# Reshaping a minibinder against a Geobacillus DUF2777 protein

The target is a DUF2777 domain-containing protein from Geobacillus, and the sequence used here may be just one domain of it. The binding site consisted mostly of strands, rich in aromatic and aliphatic side chains, with an acidic stretch beside them.

Target sequence: MKKLDIEERLQCIAEQPRAYVQGTVEFVNDEWIFFDEEAEEASLVEEMAEQGIELFRYGHWLSGQWQETGMIATDLGIFPLTNGDRIRFRKRLTYAYRQWLASLPDPSFFQFVQWLNSLGFSLYDCLYCYNGLLFAKSTGVNFIIYDNTEQIGSVHHYYERGQASSDRFEITLNNGERAICTQIG

The starting design was a 92-residue minibinder that met this site mainly through its first two helices.

Starting design: RIRRSTRRLFRRLLVTAFSFLEFLFGGDDDFEEKIMDFVELFFDNYNEFLRNYRDPDFDPERHFDDFLEEFQERFGISDEDFDDLLFLLRRR

This is the structural model for those sequences.
């Protein structure tokens, strides 16, 4: 049985909160600049839009692709950006974190996400990921740090990879509380 | 409760120190133990800040300096590498 890729997995889980960075755009010095509303930072729209962009129009987010010179190609047509337009981008996951997620068998992945969400964290809340598999370690502990704006949590992933595969997840929250992912099923 | 700018500072500290430890010690046999030690140290520091930041006698600059000194000592970071860490923390 083949393991689902990340896009297939995302279709099988609940919608994840905080999955987007959003803000407004402005044309400054011959470039489109994205102003990140929450982080209060500025970036080139072209760099942010590598994997797509969403444009707020008609009360909805329209999914599209960045074209040259401030044009967004969507299913509804090509839209020029204007100053003050609201746009958003799906948050990028780091290489280590993407590889860590991919390393999980489907049962471990889905149990982990359900457990993570039950604690108030989103898959997109990852700040840092240490993935020992990138160092060719077949057993060990991985560390995935999450921040959901209310709490910071350190997920400890105890893994074995070999003839049999096993995964166990624990979290320590910044207030000292601990929780264990129960894999009964 | 704490200001957004302060929370961003803690996020930068956490990510930068983690990345720095991985750069220096990543792949080593005891790296996983080092990271567990760091998480404990960071959360102790964060919780101490949360307990004290409303106290008018609390000195946040000294609090962070003390944390960074303990971090350097705990993980055996050379003065040269520590200067690199401080440079990274000021950037952004």
């Amino acid at each position: 049985m083949k393991k689902l890729d990340i896009e297939e997995r995302l279709q099988c889980i609940a919608e994840q909160p905080r999955a987007y960075v959003q803000g407004t755009v402005e044309f400054v010095n011959d470039e489109w600049i994205f102003f990140d509303e929450e982080a209060e930072e500025a970036s080139l729209v072209e760099e942010m839009a590598e994997q797509g962009i969403e444009l707020f129009r008609y009360g909805h987010w329209l999914s599209g692709q960045w074209q040259e010179t401030g044009m967004i190609a969507t299913d509804l047509g090509i839209f020029p950006l204007t100053n003050g337009d609201r746009i958003r981008f799906r948050k990028r996951l780091t290489y280590a974190y993407r590889q860590w997620l991919a390393s999980l068998p489907d049962p471990s992945f889905f149990q982990f996400v359900q457990w993570l969400n039950s604690l108030g964290f989103s898959l997109y809340d990852c700040l840092y990921c240490y993935n020992g598999l990138l160092f060719a370690k077949s057993t060990g502990v991985n560390f995935i740090i999450y921040d959901n704006t209310e709490q910071i949590g350190s997920v400890h992933h105890y893994y074995e990879r070999g003839q049999a595969s096993s995964d166990r997840f624990e979290i320590t929250l910044n207030n000292g509380e601990r929780a264990i992912c129960t894999q009964i099923g | 409760r704490i200001r957004r700018s302060t929370r961003r500072l803690f996020r930068r500290l956490l990510v930068t120190a983690f990345s720095f430890l991985e750069f220096l010690f990543g792949g080593d046999d005891d790296f996983e133990e080092k990271i567990m030690d760091f998480v404990e140290l960071f959360f102790d520091n964060y919780n101490e800040f949360l307990r004290n930041y409303r106290d008018p006698d609390f000195d946040p600059e000294r609090h962070f300096d003390d944390f960074l000194e303990e971090f350097q000592e705990r993980f055996g970071i050379s003065d040269e590498d520590f200067d690199d860490l401080l440079f990274l923390l000021r950037r952004r």

All structures and binding effects here were computed rather than measured, and they could be mistaken. Each trial made one swap in the binder and was compared with the running best, initially the starting design.

## The ends of the binder

Trial 1 made the swap R4->K in helix 1, where the arginine formed a salt bridge with target E40. Predicted affinity was about the same, and the swap was not kept. The lysine lost the bridge and only grazed target E38, suggesting that this ion pair contributed little.

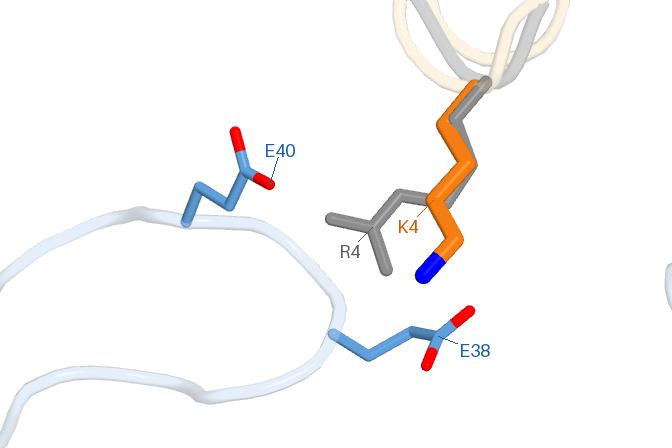
R4->K near target E38 and E40, with the old side chain in gray, the new one in orange and target residues in blue. Only one of the repeated predictions is pictured each time, with dashes for its possible hydrogen bonds; the text goes by what most predictions agree on, which may be fewer bonds.

Trial 2 turned to the binder's last residue with R92->N, replacing an arginine that paired with target E41. The variant was predicted to bind about as tightly and was set aside. N92 found no lasting partner. Elsewhere, binder D28 lost its backbone hydrogen bond to target K137, and binder E32 lost touch with target G140, at no apparent cost.

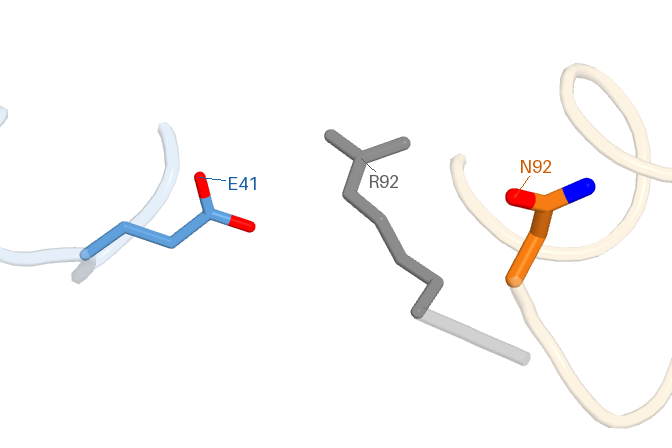
R92->N, shown with target E41.

In trial 3, R92->Q put a longer amide in place of the same E41 partner. Again predicted affinity hardly moved, and R92 stayed. The glutamine made no stable contact either. A salt bridge from a chain end may be worth little because it competes with water and must restrain a mobile residue.

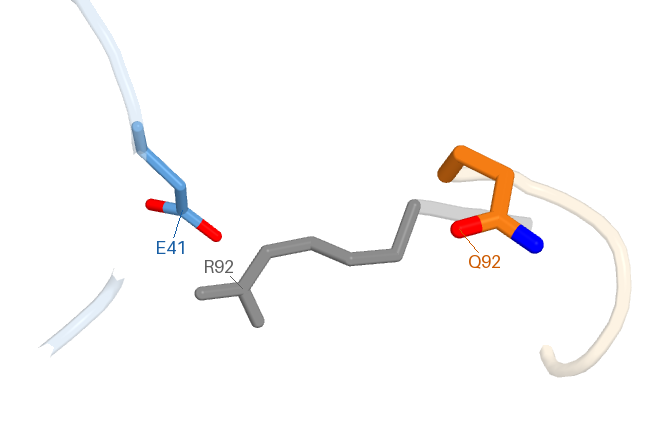
R92->Q, shown with target E41.

## The helices and the target's strands

Trial 4 tried M36->V in helix 2, where the methionine lay against target F143. The result was an equally good predicted binder, or nearly so, and was not adopted. Valine still reached F143, so a shorter nonpolar side chain seemed sufficient. Binder F18 and S19 gained contacts with target Y130 and Y128 respectively, while the K137 and G140 contacts dropped out.

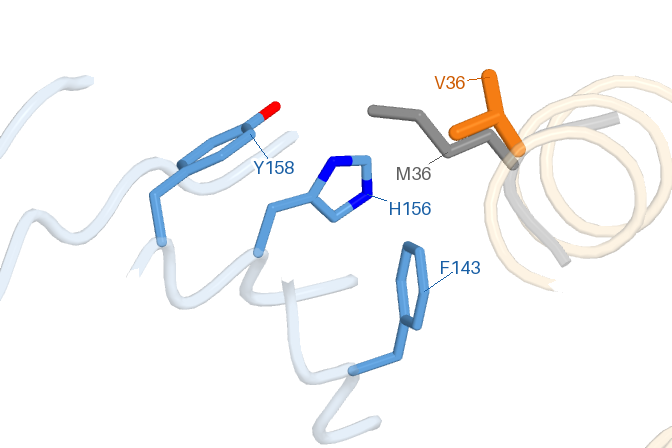
M36->V among target F143, H156 and Y158.

Trial 5 introduced R8->I in helix 1, at an arginine that only brushed target E38 and E40. By the model, the design was about as likely to bind, and the running best stood. Isoleucine kept a faint contact with E38. Although close to acidic residues, the arginine had apparently gained little from its charge.

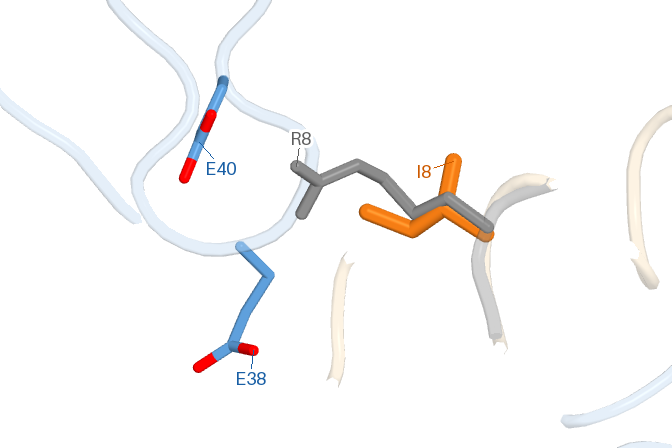
R8->I near target E38 and E40.

Trial 6, F18->W, enlarged a helix 1 ring that rested on target Y128 and I145. Predicted affinity decreased, and the swap was dropped. Tryptophan kept both partners and added target F143, but binder V15 shifted from target L127 to Y128, and the K137 and G140 contacts disappeared. The bulkier ring may have nudged the helix out of its preferred fit, so touching more of the target brought no benefit.

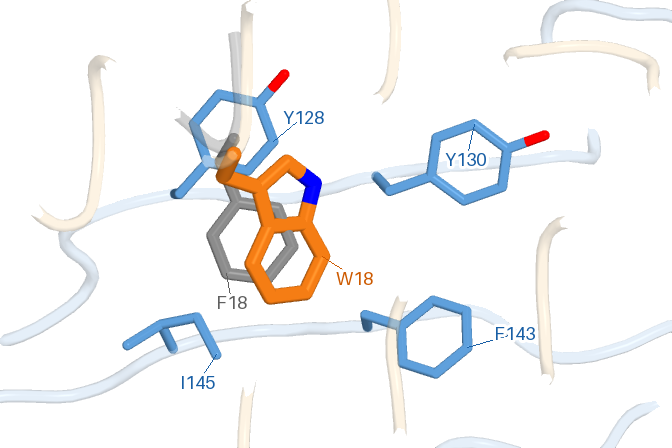
F18->W among target Y128, Y130, F143 and I145.

Trial 7 made the same substitution in helix 2, F31->W, where the phenylalanine leaned on target Y130. This variant was predicted to bind more weakly and was discarded. W31 still met Y130. The K137 and G140 contacts vanished, but they had also done so harmlessly in earlier trials, so the contacts did not explain the result.

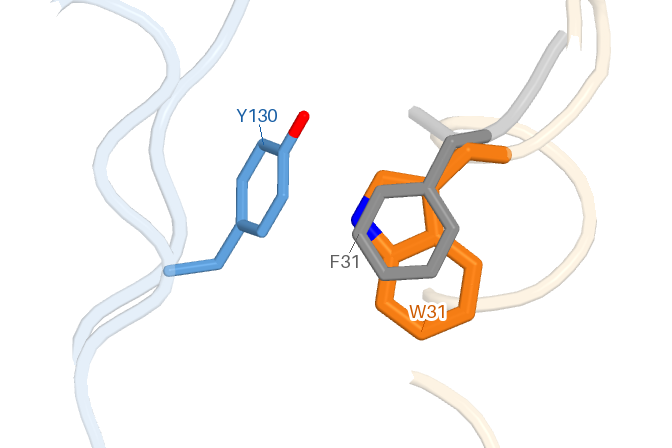
F31->W beside target Y130.

Trial 8 returned to the chain end with R92->H, replacing the arginine that bridged to target E41. Predicted affinity was essentially unchanged, and the swap was not retained. Like the two amides, histidine had no consistent partner, reinforcing the impression that this position mattered little.

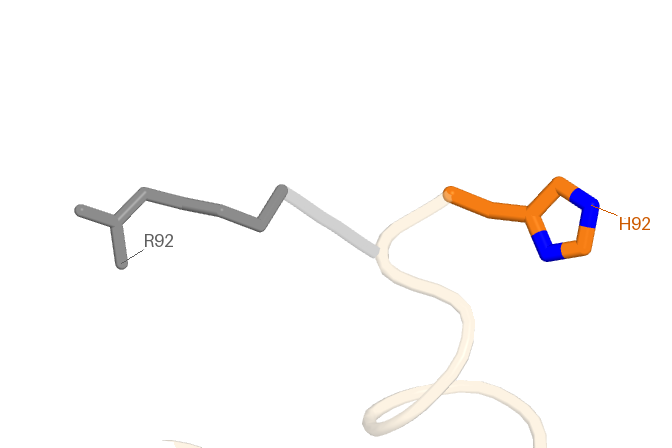
R92->H, with the old binder overlaid on the new pose and no target residue close enough to be drawn.

In trial 9, R11->W replaced a helix 1 arginine that lay against target L127 and formed a salt bridge with target D147. It gave a poorer predicted binder, so R11 remained. Tryptophan touched both residues and hydrogen-bonded to D147, but the ion pair was gone, as was binder V15's contact with L127. New contacts from binder R4 to target E38 and binder F18 to target Y130 did not compensate. Arginine probably suited this spot because it combines a slender nonpolar stem with a charged tip.

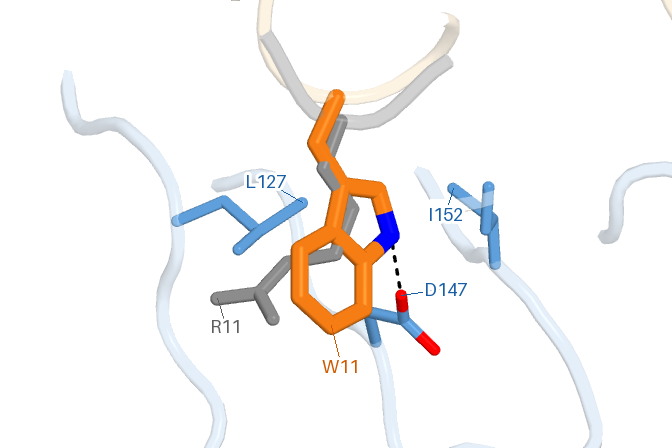
R11->W near target L127, D147 and I152.

## The I152 and N174 patch and the acidic edge

Trial 10 made the swap Y46->V in helix 2, where the tyrosine covered target I152 and N174. Predicted affinity was lower, and the swap was rejected. Valine lost I152 and scarcely reached N174, most likely because it was too short to span the gap.

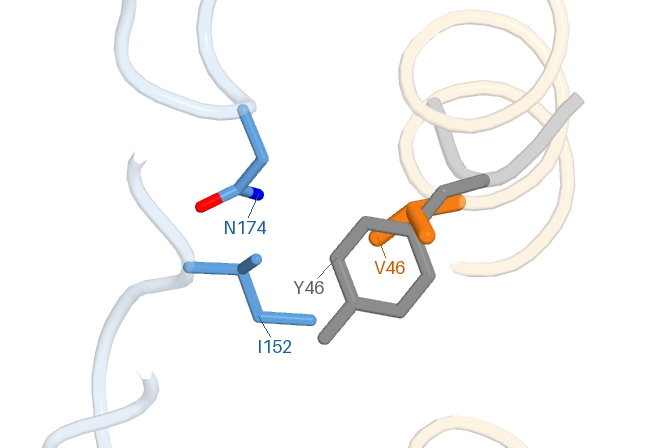
Y46->V facing target I152 and N174.

Trial 11 tested F43->D, one helical turn away. The phenylalanine nestled against target I152, G153, S154, T172, L173 and N174. The variant was far less likely to bind, by the model, and was not kept. Aspartate made only a glancing contact with T172, although binder F42 now touched I152. Glycine's lack of a side chain plausibly left a hollow for the ring, which a small, charged, water-seeking group could not fill.

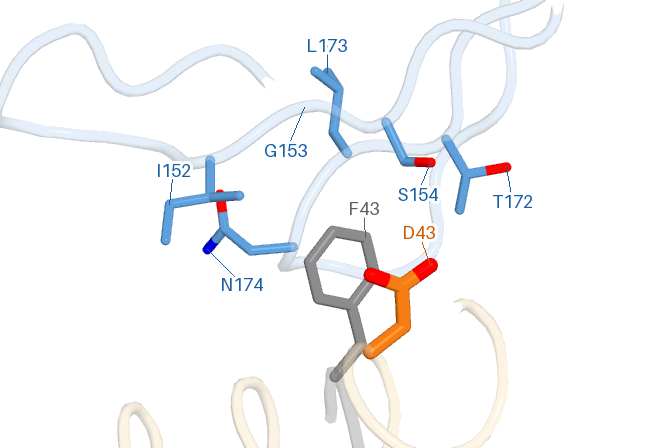
F43->D at the patch formed by target I152, G153, S154, T172, L173 and N174.

Trial 12 revisited helix 1 with R8->H, at the arginine that skimmed target E38 and E40. Predicted affinity held roughly level, and the running best was unchanged. Histidine lightly touched target E41, and binder E32 lost its G140 contact. As with isoleucine, the position seemed too peripheral to matter much.

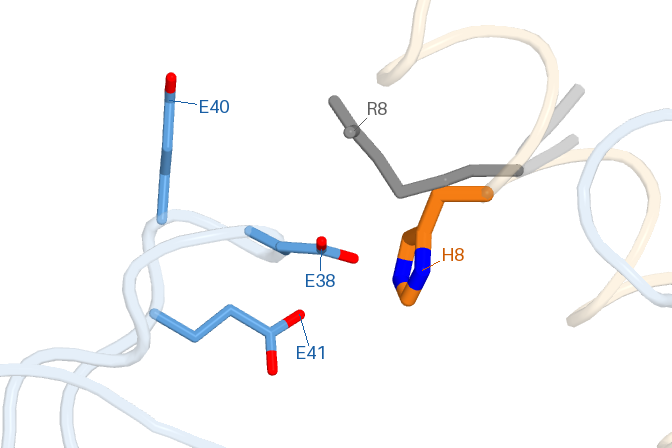
R8->H near target E38, E40 and E41.

Trial 13, F43->H, placed a smaller, polar ring where phenylalanine contacted target I152 through S154 and T172 through N174. Predicted affinity decreased sharply, and F43 was retained. Histidine hydrogen-bonded to S154 but lost the broad packing. Binder F42 again reached I152, and binder R8 bonded to the backbone of target A39. Taken with the aspartate result, this suggested that the hollow needed nonpolar bulk, for which a hydrogen bond was no substitute.

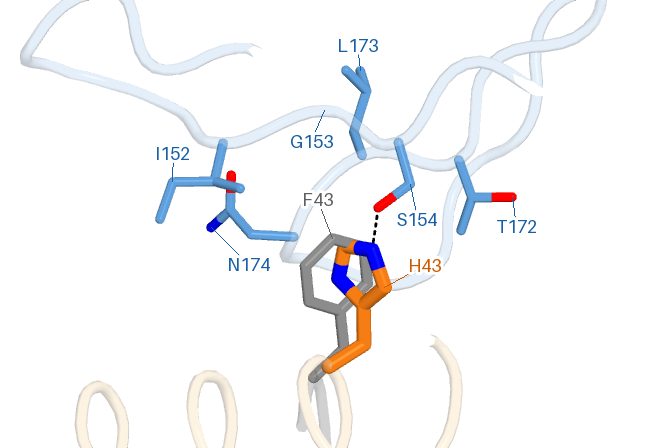
F43->H among target I152, G153, S154, T172, L173 and N174.

## The connecting loop and helix 1

Trial 14 made the swap G26->H in the loop between helices 1 and 2, where glycine only just touched target F135. The variant was predicted to bind more tightly and became the running best. Histidine settled against F135, probably covering aromatic surface that glycine could not. Binder F18 also gained target F143 and binder S19 gained target Y128, while the D28 bond to K137 was lost.

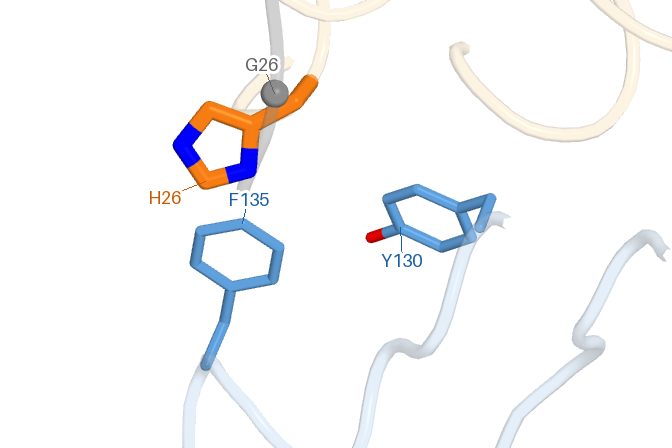
G26->H near target Y130 and F135.

Trial 15 added R7->Y to the H26 design. This helix 1 arginine formed a salt bridge with target D147, lay against target T149 and hydrogen-bonded to its backbone. Predicted affinity was lower, so the swap was not carried forward. Tyrosine offered only a hydrogen bond to D147, and the newly gained F18 and S19 contacts were lost. A rigid, neutral ring may have suited this acidic edge less well than a flexible cation.

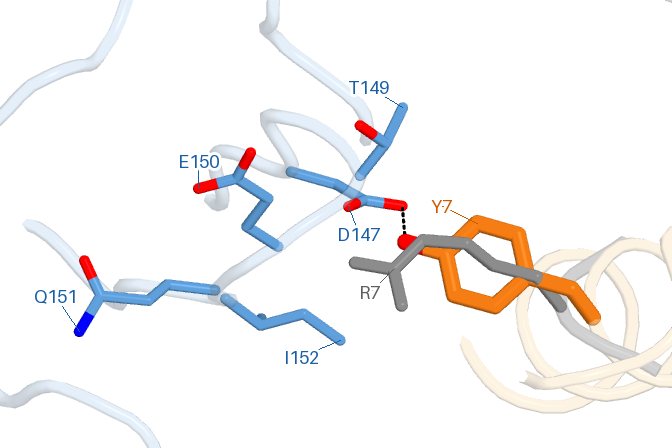
R7->Y near target D147, T149, E150, Q151 and I152.

Trial 16 applied F18->L to the H26 design, in which the phenylalanine touched target Y128, F143 and I145. Predicted affinity increased, and this became the running best. Leucine kept Y128 and I145 but gave up F143. Binder R7 lost its bridge to D147, pairing instead with target E38, and binder S19 left Y128. Since tryptophan had fared worse here, albeit before H26 was present, a compact side chain may have let helix 1 sit more comfortably.

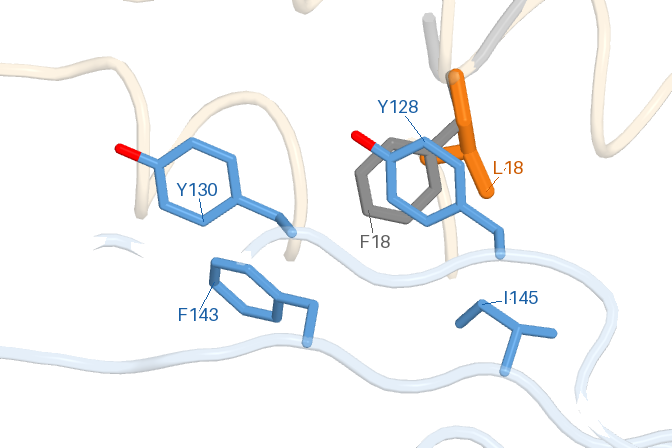
F18->L among target Y128, Y130, F143 and I145.

## The whole interface

The overall best design carried G26->H and F18->L. It was a better predicted binder than the start, and its interface was modelled with confidence.

Final design: RIRRSTRRLFRRLLVTALSFLEFLFHGDDDFEEKIMDFVELFFDNYNEFLRNYRDPDFDPERHFDDFLEEFQERFGISDEDFDDLLFLLRRR

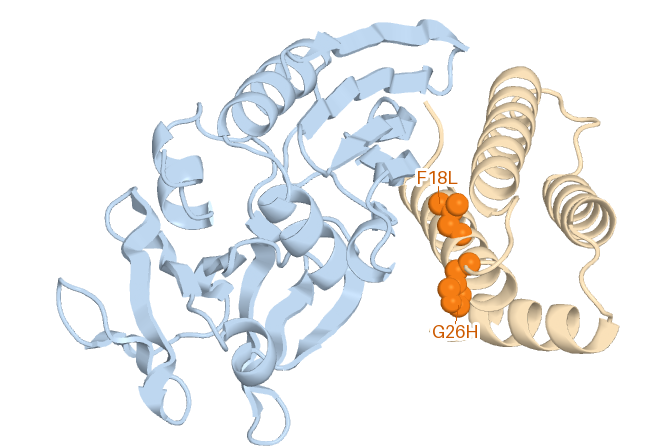
The final complex, with the target in pale blue, the binder in pale orange and the side chains that differ from the start as orange spheres.

The predictions favored, above all, a large nonpolar ring at binder position 43, set against target G153 and its neighbours, with tyrosine at 46 reaching target I152 and N174. On the aromatic part of the site, they favored leucine at binder position 18 against target Y128 and I145, histidine at 26 against F135, and phenylalanine at 31 against Y130. Arginines were preferred at binder positions 7 and 11, near the target's acidic residues, with R11 both covering L127 and pairing with D147.

Binder positions 4, 8, 36 and 92 tolerated the swaps tried. The changes to avoid, by the model, were small or polar residues at 43, shortening 46, tyrosine at 7, and tryptophan at 11, 18 or 31.